A tyrosine displayed on a helix of the target gives this site its character: it is a broad aromatic face that a binder can pack against, with a hydroxyl that can also hydrogen bond. It belongs to the large ribosomal subunit protein bL9 from Actinomycetes, a component of the bacterial ribosome. The binder is a small helical protein of 94 residues.

Target sequence: MKLILTADVDNLGAPGDTVEVKDGYGRNYLLPRGLAIVASRGAQKQVEGIRRAQEARRVRDLDHANELKQAIEGLSAVSLSVKTAGTGKLFGSVTQSDVAAAIKAAGGPVIDKRSIELPKSHIKSTGKHTIAVHLHPDVTAKFDLQVDAAAS
Starting binder: SKYAELVKEAVELEDPKEGFSRILKLILSIDSYYEAEKAIHSYMYFFFNIDDVEKMKKHYEFFKANADKLENKFPAEELEELVQTMKNGVEESQ

Predicted structure:
Amino acid sequence: MKLILTADVDNLGAPGDTVEVKDGYGRNYLLPRGLAIVASRGAQKQVEGIRRAQEARRVRDLDHANELKQAIEGLSAVSLSVKTAGTGKLFGSVTQSDVAAAIKAAGGPVIDKRSIELPKSHIKSTGKHTIAVHLHPDVTAKFDLQVDAAAS
Amino acid sequence: SKYAELVKEAVELEDPKEGFSRILKLILSIDSYYEAEKAIHSYMYFFFNIDDVEKMKKHYEFFKANADKLENKFPAEELEELVQTMKNGVEESQ
Repeated sequence: MKLILTADVDNLGAPGDTVEVKDGYGRNYLLPRGLAIVASRGAQKQVEGIRRAQEARRVRDLDHANELKQAIEGLSAVSLSVKTAGTGKLFGSVTQSDVAAAIKAAGGPVIDKRSIELPKSHIKSTGKHTIAVHLHPDVTAKFDLQVDAAAS
Repeated sequence: SKYAELVKEAVELEDPKEGFSRILKLILSIDSYYEAEKAIHSYMYFFFNIDDVEKMKKHYEFFKANADKLENKFPAEELEELVQTMKNGVEESQ
């Protein structure tokens, strides 16, 4: 089937591109997700508008990501308290949800917890840990998280 | 993208169990959910391009059986939608 993309689709094309794909892929994946529309003479006349609208969205998304980066990196102290085993070692590990809540509690923006990259070794001790937040493919915020022992 | 090439190679493997194992390992190795989503979208493209219905069905079955392993990267609702999308593709190919 012939479709016109309304979004960037990896390995396939960019907004406004006309593509030919397997019927199952178009019908079950691209069309229901709003990633394409059925190619027609009417739809083809809309190609320039589709490209322009998607470029405007790309600019807004990048601008918003840079604003979030500035807000996160401008925080003076991001901390959380956790229970410890008495040696500075945590009973569990700090989660993405814990970090998102700590950013908000410090006066930072509300962010999607999935944007937060935790160290591969996980956070298993008290102290300072550098955290990366992936706000956009081209925008990453970094900050230091202070992990403190909770009073028991 | 490099994910598209890796996913294509994995899907082209004659043994769908080995192919899916490589795809799962790839997705789990990606730290950024933005990049992990690129890998899973590439997998959907190549999944729907599988000509062998039995191979396509095996990929669906393996994804369904292992979707819970991806819940730390994707919402459960998104994973359920992907499973249903793949199921529809298999049913239409039979």

The tyrosine is the target's Tyr29. In the starting design it is met by the binder's His41, Met44 and Thr85. Around it the target offers several different surfaces. Tyr25 and Asn28 lie on the same helix as Tyr29, close to the binder's Phe48. Charged residues are scattered about: Asp10, Lys22, Arg27, Arg33, Arg114, Glu117 and Lys120. Farther along, a strand carrying His134, Leu135 and His136 runs into Pro137, and the binder's Tyr34 covers all four.

Everything here is computed, not measured: the structures are models, and each gain or loss in binding reflects how favorably a structure prediction model rates that variant's interface. Each variant is built on the running best, which at first is the starting design.

## Variant 1: Y34S and T85E

The first variant carries Y34S on helix 3 of the binder and T85E on helix 5. It is predicted to bind much more weakly than the starting design. Tyr34 had packed on the target's His134, Leu135, His136 and Pro137, and hydrogen bonded to the backbone of Leu135; Ser34 holds none of this steadily. Thr85 had packed on Asn28 and Tyr29. Glu85 keeps Asn28 and gains a salt bridge with Arg33, but no longer packs on Tyr29. The likely cost is the lost bulk at 34, which the new salt bridge does not offset, though the two swaps can't be separated. The starting design stays the running best.

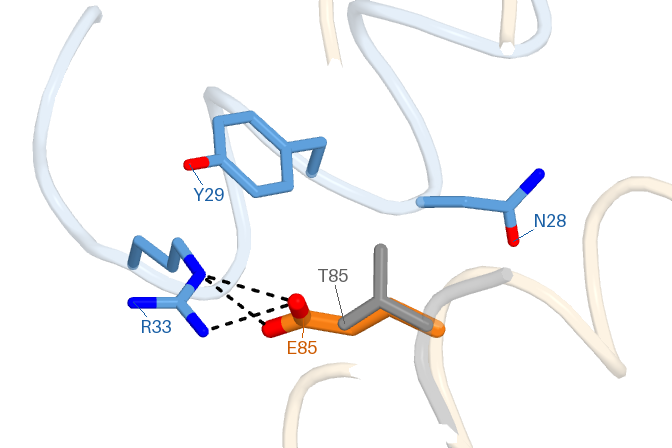
Close-up of T85E beside the target's Asn28, Tyr29 and Arg33, with the old side chain in gray, the new one in orange and the target's residues in blue. Throughout, dashed lines are the polar contacts of just the one model drawn; only those that persist from model to model count as bonds in the text.

## Variant 2: Y34S and D51Y

Y34S returns, now paired with D51Y in the loop after helix 3. Predicted binding is weaker than that of the starting design, which remains the running best. Ser34 again leaves the target's 134 to 137 stretch without a steady partner. Asp51 had formed a salt bridge with the target's Lys22, and Tyr51 finds no steady contact in its place. Tyrosine carries no negative charge to pair with a lysine, so a loss there would make sense, but the share owed to each swap is unknown.

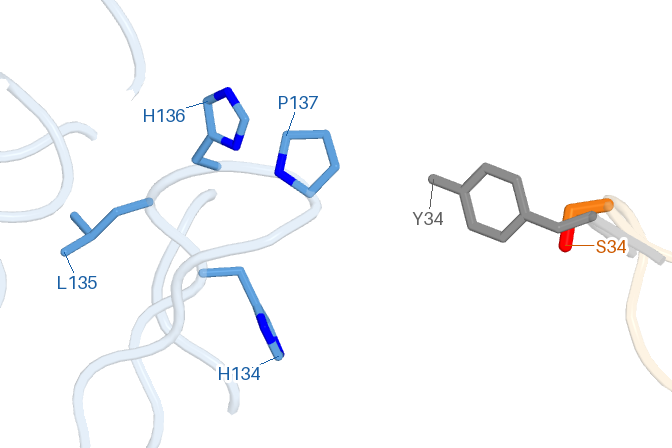
Close-up of Y34S beside the target's His134, Leu135, His136 and Pro137.

## Variant 3: Y34F and E78K

Here the binder takes Y34F on helix 3 and E78K on helix 5. Together they are predicted to strengthen binding, and both are carried forward in the new running best. Phe34 packs on the same four target residues as Tyr34 did, His134 through Pro137, but without the hydrogen bond to Leu135's backbone. Glu78 had only grazed the target's Arg114, and Lys78 makes no steady contact. Elsewhere, the backbone of the binder's Glu71 gains a hydrogen bond to Arg114. One inference is that position 34 needs its aromatic ring more than its hydroxyl. Lys78 may matter too, since it removes a charge that could have attracted Arg114, yet the pair still gains.

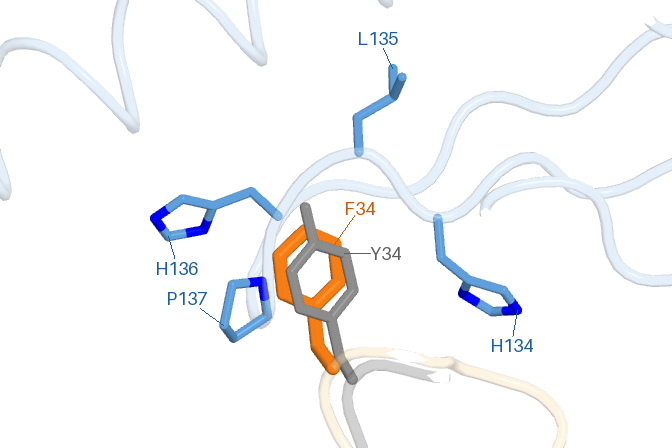
Close-up of Y34F beside the target's His134, Leu135, His136 and Pro137.

## Variant 4: S42A and M44F

Both swaps, S42A and M44F, sit on helix 3. Predicted affinity is essentially unchanged, so neither is kept. Ser42 made only slight contact with the target's Asp10 and Asn11, and Ala42 makes none that lasts. Met44 packed on Tyr29, and Phe44 does the same. The backbone of the binder's Ser1 also loses a hydrogen bond to Asn11. The flat result may simply reflect one nonpolar side chain replacing another against the target's tyrosine, with little at stake at 42.

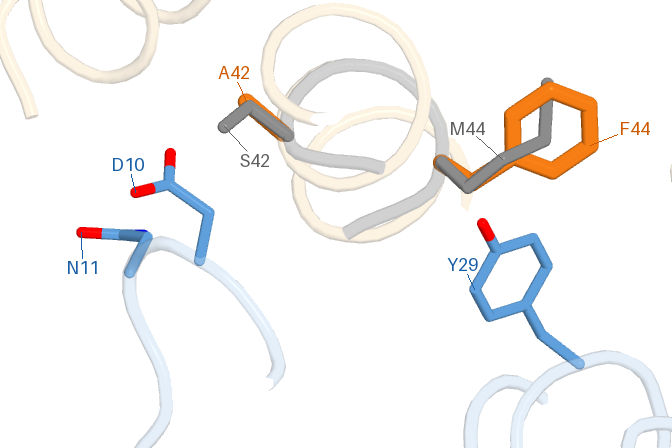
Close-up of S42A and M44F beside the target's Asp10, Asn11 and Tyr29.

## Variant 5: D31Y and F48Q

This variant joins D31Y, in the loop before helix 3, to F48Q, toward the far end of that helix. It is predicted to weaken binding severely, and the running best stands. Phe48 had packed on the target's Gly24, Tyr25 and Asn28; Gln48 keeps only Tyr25. Asp31 sat near Glu117, a like charge, while pairing with Lys120. Tyr31 still packs on Glu117 but gives up the Lys120 salt bridge. Ser1 and Ala4 also lose contacts with Asn11, while Thr85 gains a hydrogen bond to Asn28's backbone. Swapping an aromatic ring for a polar chain at 48 is a plausible cause, with D31Y a possible contributor.

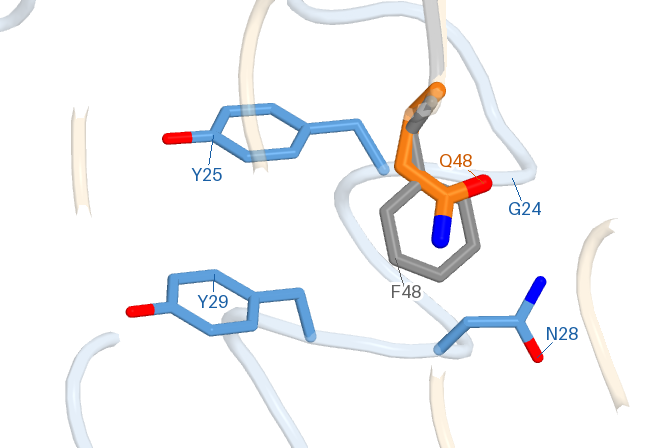
Close-up of F48Q beside the target's Gly24, Tyr25, Asn28 and Tyr29.

## Variant 6: K38R and F48H

Position 48 changes again, as F48H, alongside K38R, also on helix 3. The pair is predicted to bind more weakly than the running best, which is unchanged. Arg38 gains a salt bridge with the target's Asp10, which Lys38 had merely brushed. His48 still packs on Gly24 and Tyr25 but loses Asn28. Thr85 again picks up a hydrogen bond to Asn28's backbone. Histidine is smaller and more polar than phenylalanine, which may be why the extra salt bridge fails to carry the day.

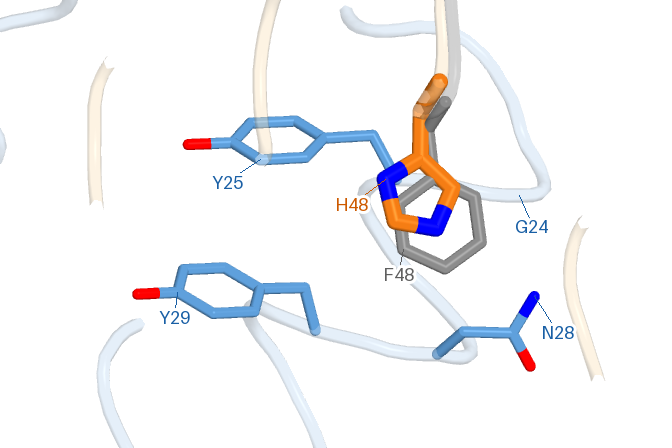
Close-up of F48H beside the target's Gly24, Tyr25, Asn28 and Tyr29.

## Variant 7: F34N and N49E

On helix 3, F34N is combined with N49E. Predicted binding is weaker, and neither swap is kept. Phe34 had covered the target's His134, Leu135, His136 and Pro137, whereas Asn34 has no steady contact. Glu49 packs on Lys22 just as Asn49 did. The losses spread: Ser32 no longer packs on His134, and both Glu71's backbone hydrogen bond and Pro75's packing on Arg114 disappear. The small, polar asparagine probably can't replace the ring, though N49E came along with it.

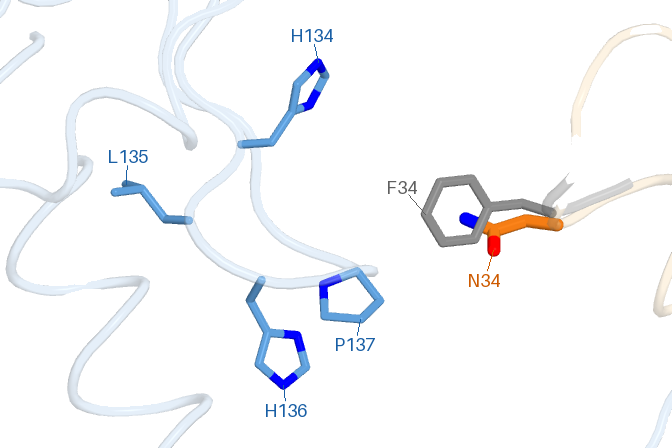
Close-up of F34N beside the target's His134, Leu135, His136 and Pro137.

## Variant 8: F34A and E92K

F34A strips position 34 down to a methyl group, and E92K reverses a charge on helix 5. The variant is predicted to bind far more weakly, leaving the running best in place. In the running best, Phe34 packs on the 134 to 137 stretch, and Glu92 holds a salt bridge with the target's Arg27 and a hydrogen bond to Asn28. The model doesn't place either new side chain with confidence, so their contacts can't be read. A lysine facing Arg27 should be repelled, which likely adds to the loss of the ring.

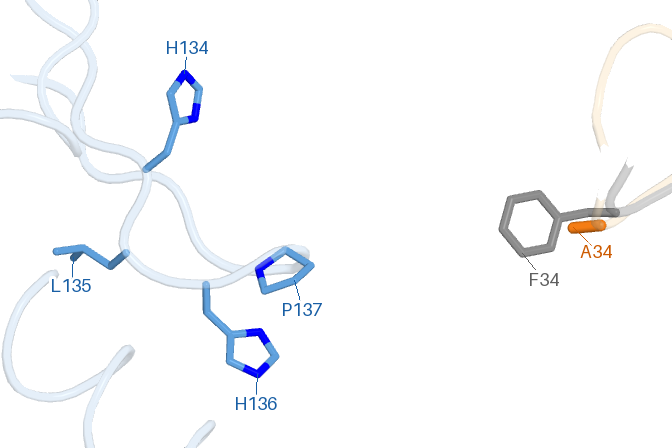
Close-up of F34A beside the target's His134, Leu135, His136 and Pro137.

## Variant 9: S1Y and E92L

S1Y alters the binder's first residue, and E92L takes the charge off helix 5. Predicted affinity is far lower than the running best's, and both swaps are dropped. Ser1 had hydrogen bonded to the target's Asp10, with its backbone reaching Asp10 and Asn11; Tyr1 has no steady contact. Leu92 only skims Asn28, and the salt bridge with Arg27 is gone. Ala4 also stops packing on Asn11. An uncharged leucine can't pair with an arginine, a likely part of the loss, but S1Y may share the blame.

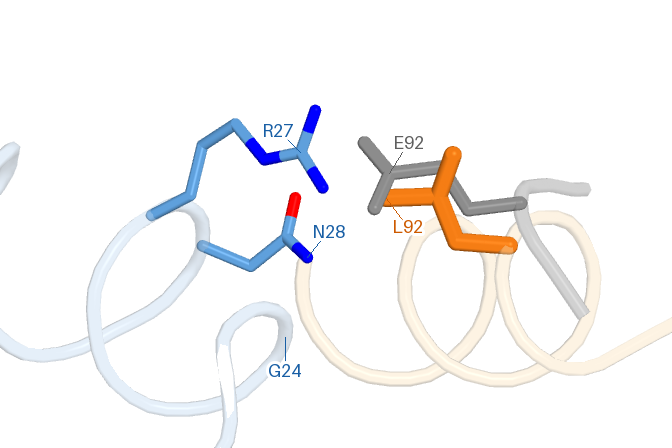
Close-up of E92L beside the target's Gly24, Arg27 and Asn28.

## Variant 10: Y33P and E92D

Y33P falls at the first residue of helix 3, and E92D shortens the acid on helix 5. Predicted binding is stronger, so both join Y34F and E78K in the new running best. Tyr33 had packed on the target's Arg114 and Ser115; Pro33 packs on Ser115 and His134 instead. Asp92 keeps both of Glu92's contacts, the salt bridge with Arg27 and the hydrogen bond to Asn28. Proline is well tolerated at the start of a helix, which may help, but nothing here shows which swap brings the gain.

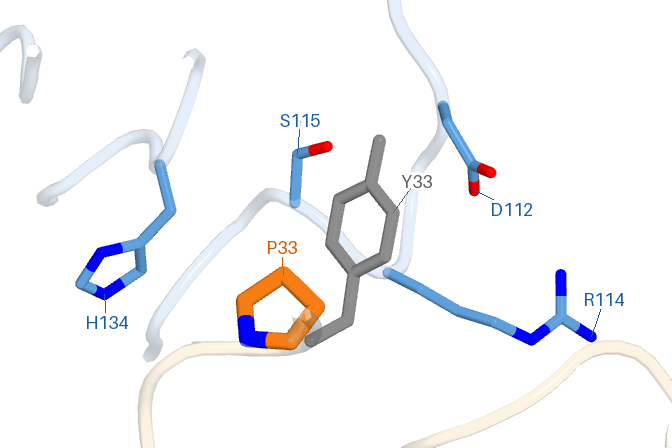
Close-up of Y33P beside the target's Arg114, Ser115 and His134, with Asp112 also drawn.

## Variant 11: P75A and E81Y

P75A lies in the loop before helix 5, and E81Y on that helix. Together they are predicted to weaken binding badly, and the running best holds. Pro75 had packed on the target's Arg114, and Ala75 has no steady contact. Glu81 both packed on Arg33 and formed a salt bridge with it; Tyr81 keeps only the packing. Thr85's hydrogen bond to Arg33 and Glu71's backbone bond to Arg114 are lost as well, while Asn49's backbone gains one to Lys22. Losing the negative charge opposite Arg33 is a reasonable suspect, but P75A is not cleared.

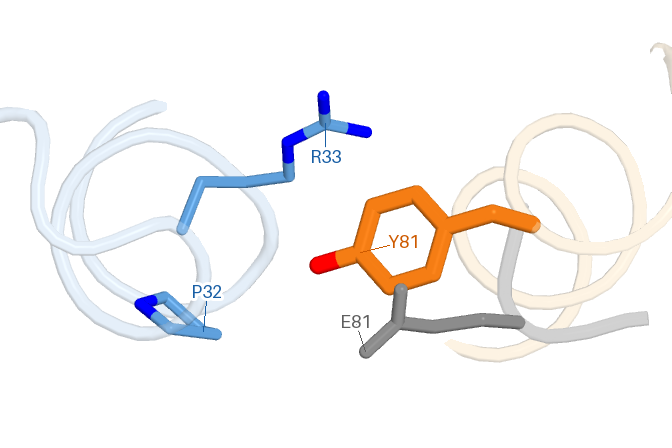
Close-up of E81Y beside the target's Arg33 and Pro32, with the old binder laid onto the new pose.

## Variant 12: S1R and P75T

S1R and P75T revisit two positions already tried. Predicted affinity is about level with the running best, so neither swap is adopted. Ser1 had hydrogen bonded to the target's Asp10, and its backbone to Asn11; Arg1 makes no steady contact. Thr75 packs on Arg114, as Pro75 did. It appears that Ser1's contacts count for little here, perhaps because they are few and lie at the chain's end.

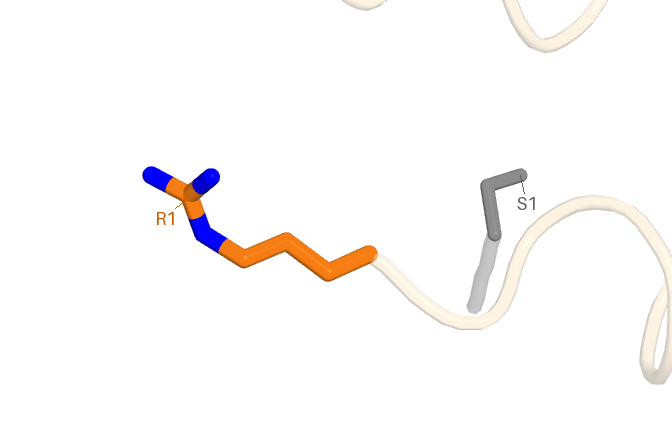
Close-up of S1R, with the old binder laid onto the new pose and no target residue close enough to be drawn.

## Variant 13: F34Y and F48Y

Two phenylalanines on helix 3 gain hydroxyls, through F34Y and F48Y. The result is predicted to bind more weakly than the running best, which keeps both phenylalanines. Tyr34 packs on the target's His134 to Pro137 and regains the hydrogen bond to Leu135's backbone. Tyr48 packs on Gly24, Tyr25 and Asn28, exactly as Phe48 did. Ser1's backbone loses its bond to Asn11, and Leu82 gains packing on Arg33. With packing kept at both sites, the added polarity may be what costs, but at which position is unclear.

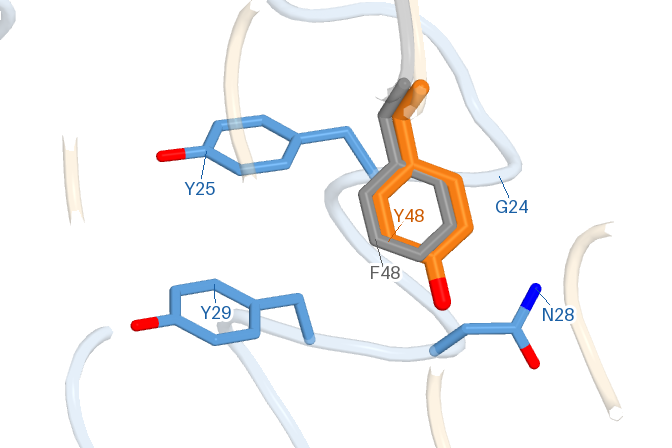
Close-up of F48Y beside the target's Gly24, Tyr25, Asn28 and Tyr29.

## Variant 14: H41Y and M44F

H41Y is tried with M44F, both facing the target's Tyr29 from helix 3. Predicted binding is much weaker, and the running best is retained. His41 had packed on Tyr29 and hydrogen bonded to it; Tyr41 only packs. Phe44 packs on Tyr29 as Met44 did. Ala4 loses Asn11, and Thr85 its hydrogen bond to Arg33. Since M44F made no difference alongside S42A in an earlier background, suspicion leans toward H41Y and its lost hydrogen bond, though the two swaps may also interact.

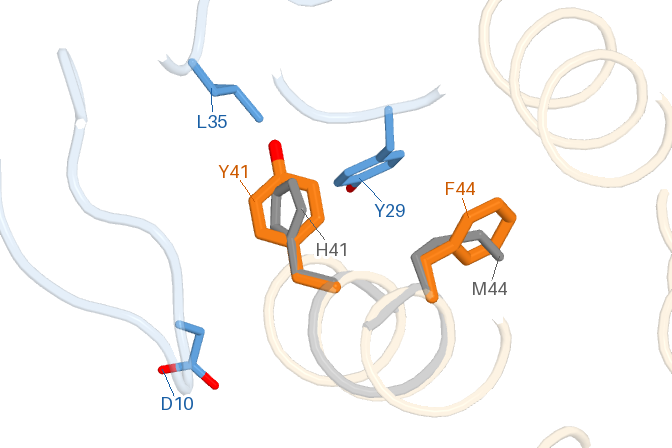
Close-up of H41Y and M44F beside the target's Tyr29, with Asp10 and Leu35 also drawn.

## Variant 15: A36V and K38S

A36V and K38S are neighbors on helix 3. They are predicted to strengthen binding, and both are added to the running best, which already has Y34F, E78K, Y33P and E92D. Neither Ala36 nor Val36 has a steady contact with the target. Lys38 had packed on Asp10, and Ser38 hydrogen bonds to it instead. Pro33 also regains packing on Arg114. A short polar side chain evidently can serve beside Asp10, but the contacts don't settle which swap matters.

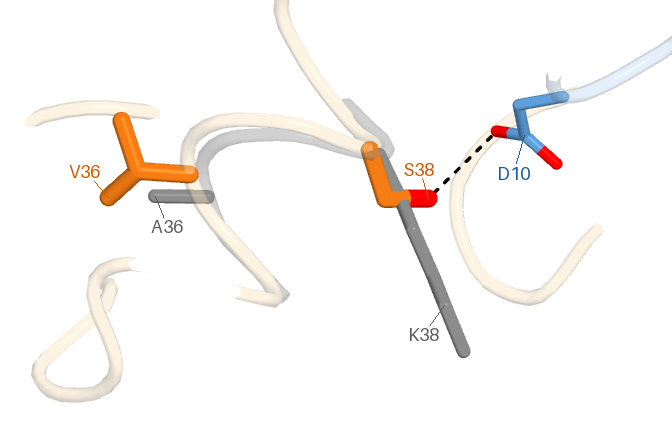
Close-up of A36V and K38S beside the target's Asp10.

## Variant 16: A4Q and K73Y

A4Q is on helix 1, and K73Y on helix 4. Predicted binding is weaker, so the running best carries on unchanged. Both swaps add contacts: Gln4 packs on the target's Asn11, which Ala4 had only grazed, and Tyr73 hydrogen bonds to Lys120, where Lys73 had lightly touched Arg114. Asn72's backbone also gains a hydrogen bond to Gln96. Against that, Pro33 loses its packing on Arg114 and Ser115. That loss may outweigh the gains, but the contacts alone don't prove it.

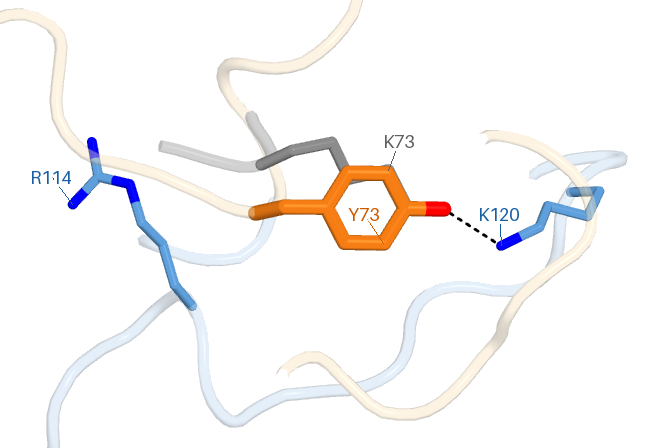
Close-up of K73Y beside the target's Arg114 and Lys120.

## Variant 17: D31K and S32H

D31K and S32H change the loop leading into helix 3. The pair is predicted to bind more weakly than the running best, and is set aside. Asp31 had packed on the target's Glu117 despite the like charge; Lys31 just grazes Glu117 and Lys120. His32 keeps Ser32's packing on His134 and adds a hydrogen bond to it. Pro33, next along the chain, loses Arg114 and Ser115. Opposite charge alone might have favored Lys31 near Glu117, so the weakening isn't explained by charge, and Lys120 nearby may be part of the reason.

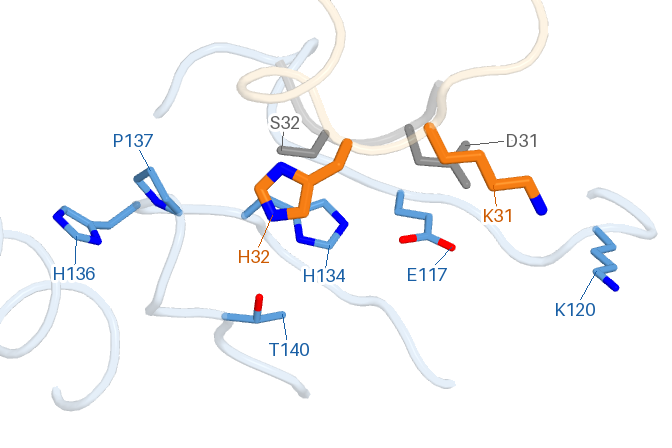
Close-up of D31K and S32H beside the target's Glu117, Lys120 and His134, with His136, Pro137 and Thr140 also drawn.

## Variant 18: E71Q and K73P

On helix 4, E71Q is paired with K73P. Predicted affinity drops sharply, and the running best is unchanged. Glu71's backbone had hydrogen bonded to the target's Arg114; Gln71 merely touches that residue. Pro73 grazes Arg114, much as Lys73 did. Asn72 gains a hydrogen bond to Gln96, but Pro33 loses both Arg114 and Ser115. Proline restricts the backbone, so K73P may have disturbed this stretch, though E71Q also removes a negative charge near an arginine.

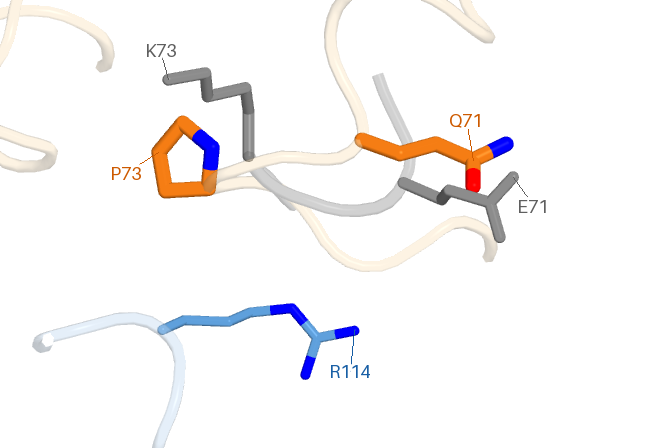
Close-up of E71Q and K73P beside the target's Arg114.

## The best design

The best design overall is the one reached with A36V and K38S. It differs from the start by Y33P, Y34F, A36V, K38S, E78K and E92D, and its predicted binding is far stronger than the starting design's.

Final binder: SKYAELVKEAVELEDPKEGFSRILKLILSIDSPFEVESAIHSYMYFFFNIDDVEKMKKHYEFFKANADKLENKFPAEKLEELVQTMKNGVEDSQ

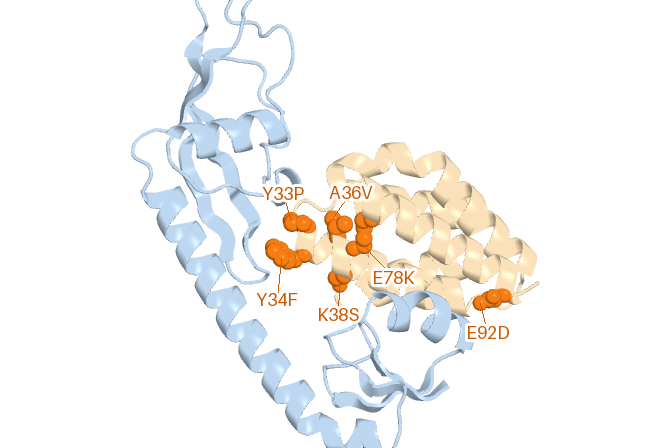
The whole final complex, with the target in pale blue, the binder in pale orange and the side chains that differ from the start as orange spheres.

## What this target wants from a binder

The predictions favor a large aromatic side chain at binder position 34, over the target's His134, Leu135, His136 and Pro137. Serine, asparagine and alanine all appear in weaker variants. Phenylalanine looks better than tyrosine, since the change to it came with a gain and the change back with a loss, though each time with a partner swap. Position 48, against Gly24, Tyr25 and Asn28, also favors phenylalanine: glutamine, histidine and tyrosine each came with weaker predicted binding.

Position 92 wants an acid opposite Arg27. Aspartate and glutamate both make the salt bridge, while lysine and leucine appear only in much weaker variants. The acids at 51, facing Lys22, and 81, facing Arg33, are worth keeping on thinner evidence. Against Tyr29, histidine at 41 seems worth holding, while 44 accepts methionine or perhaps phenylalanine.

Proline at 33 and serine at 38 belong to the best design, but neither was tested alone. Position 1 looks forgiving of arginine, and position 75 of threonine. At 31, both replacements for aspartate came with losses, despite Glu117 nearby.

What to avoid is trading aromatic packing for a new polar contact. Several variants gained a hydrogen bond or salt bridge and were still predicted to bind more weakly, so a contact gained is no promise of a better design. Most swaps came in pairs, so testing them singly is the natural next step.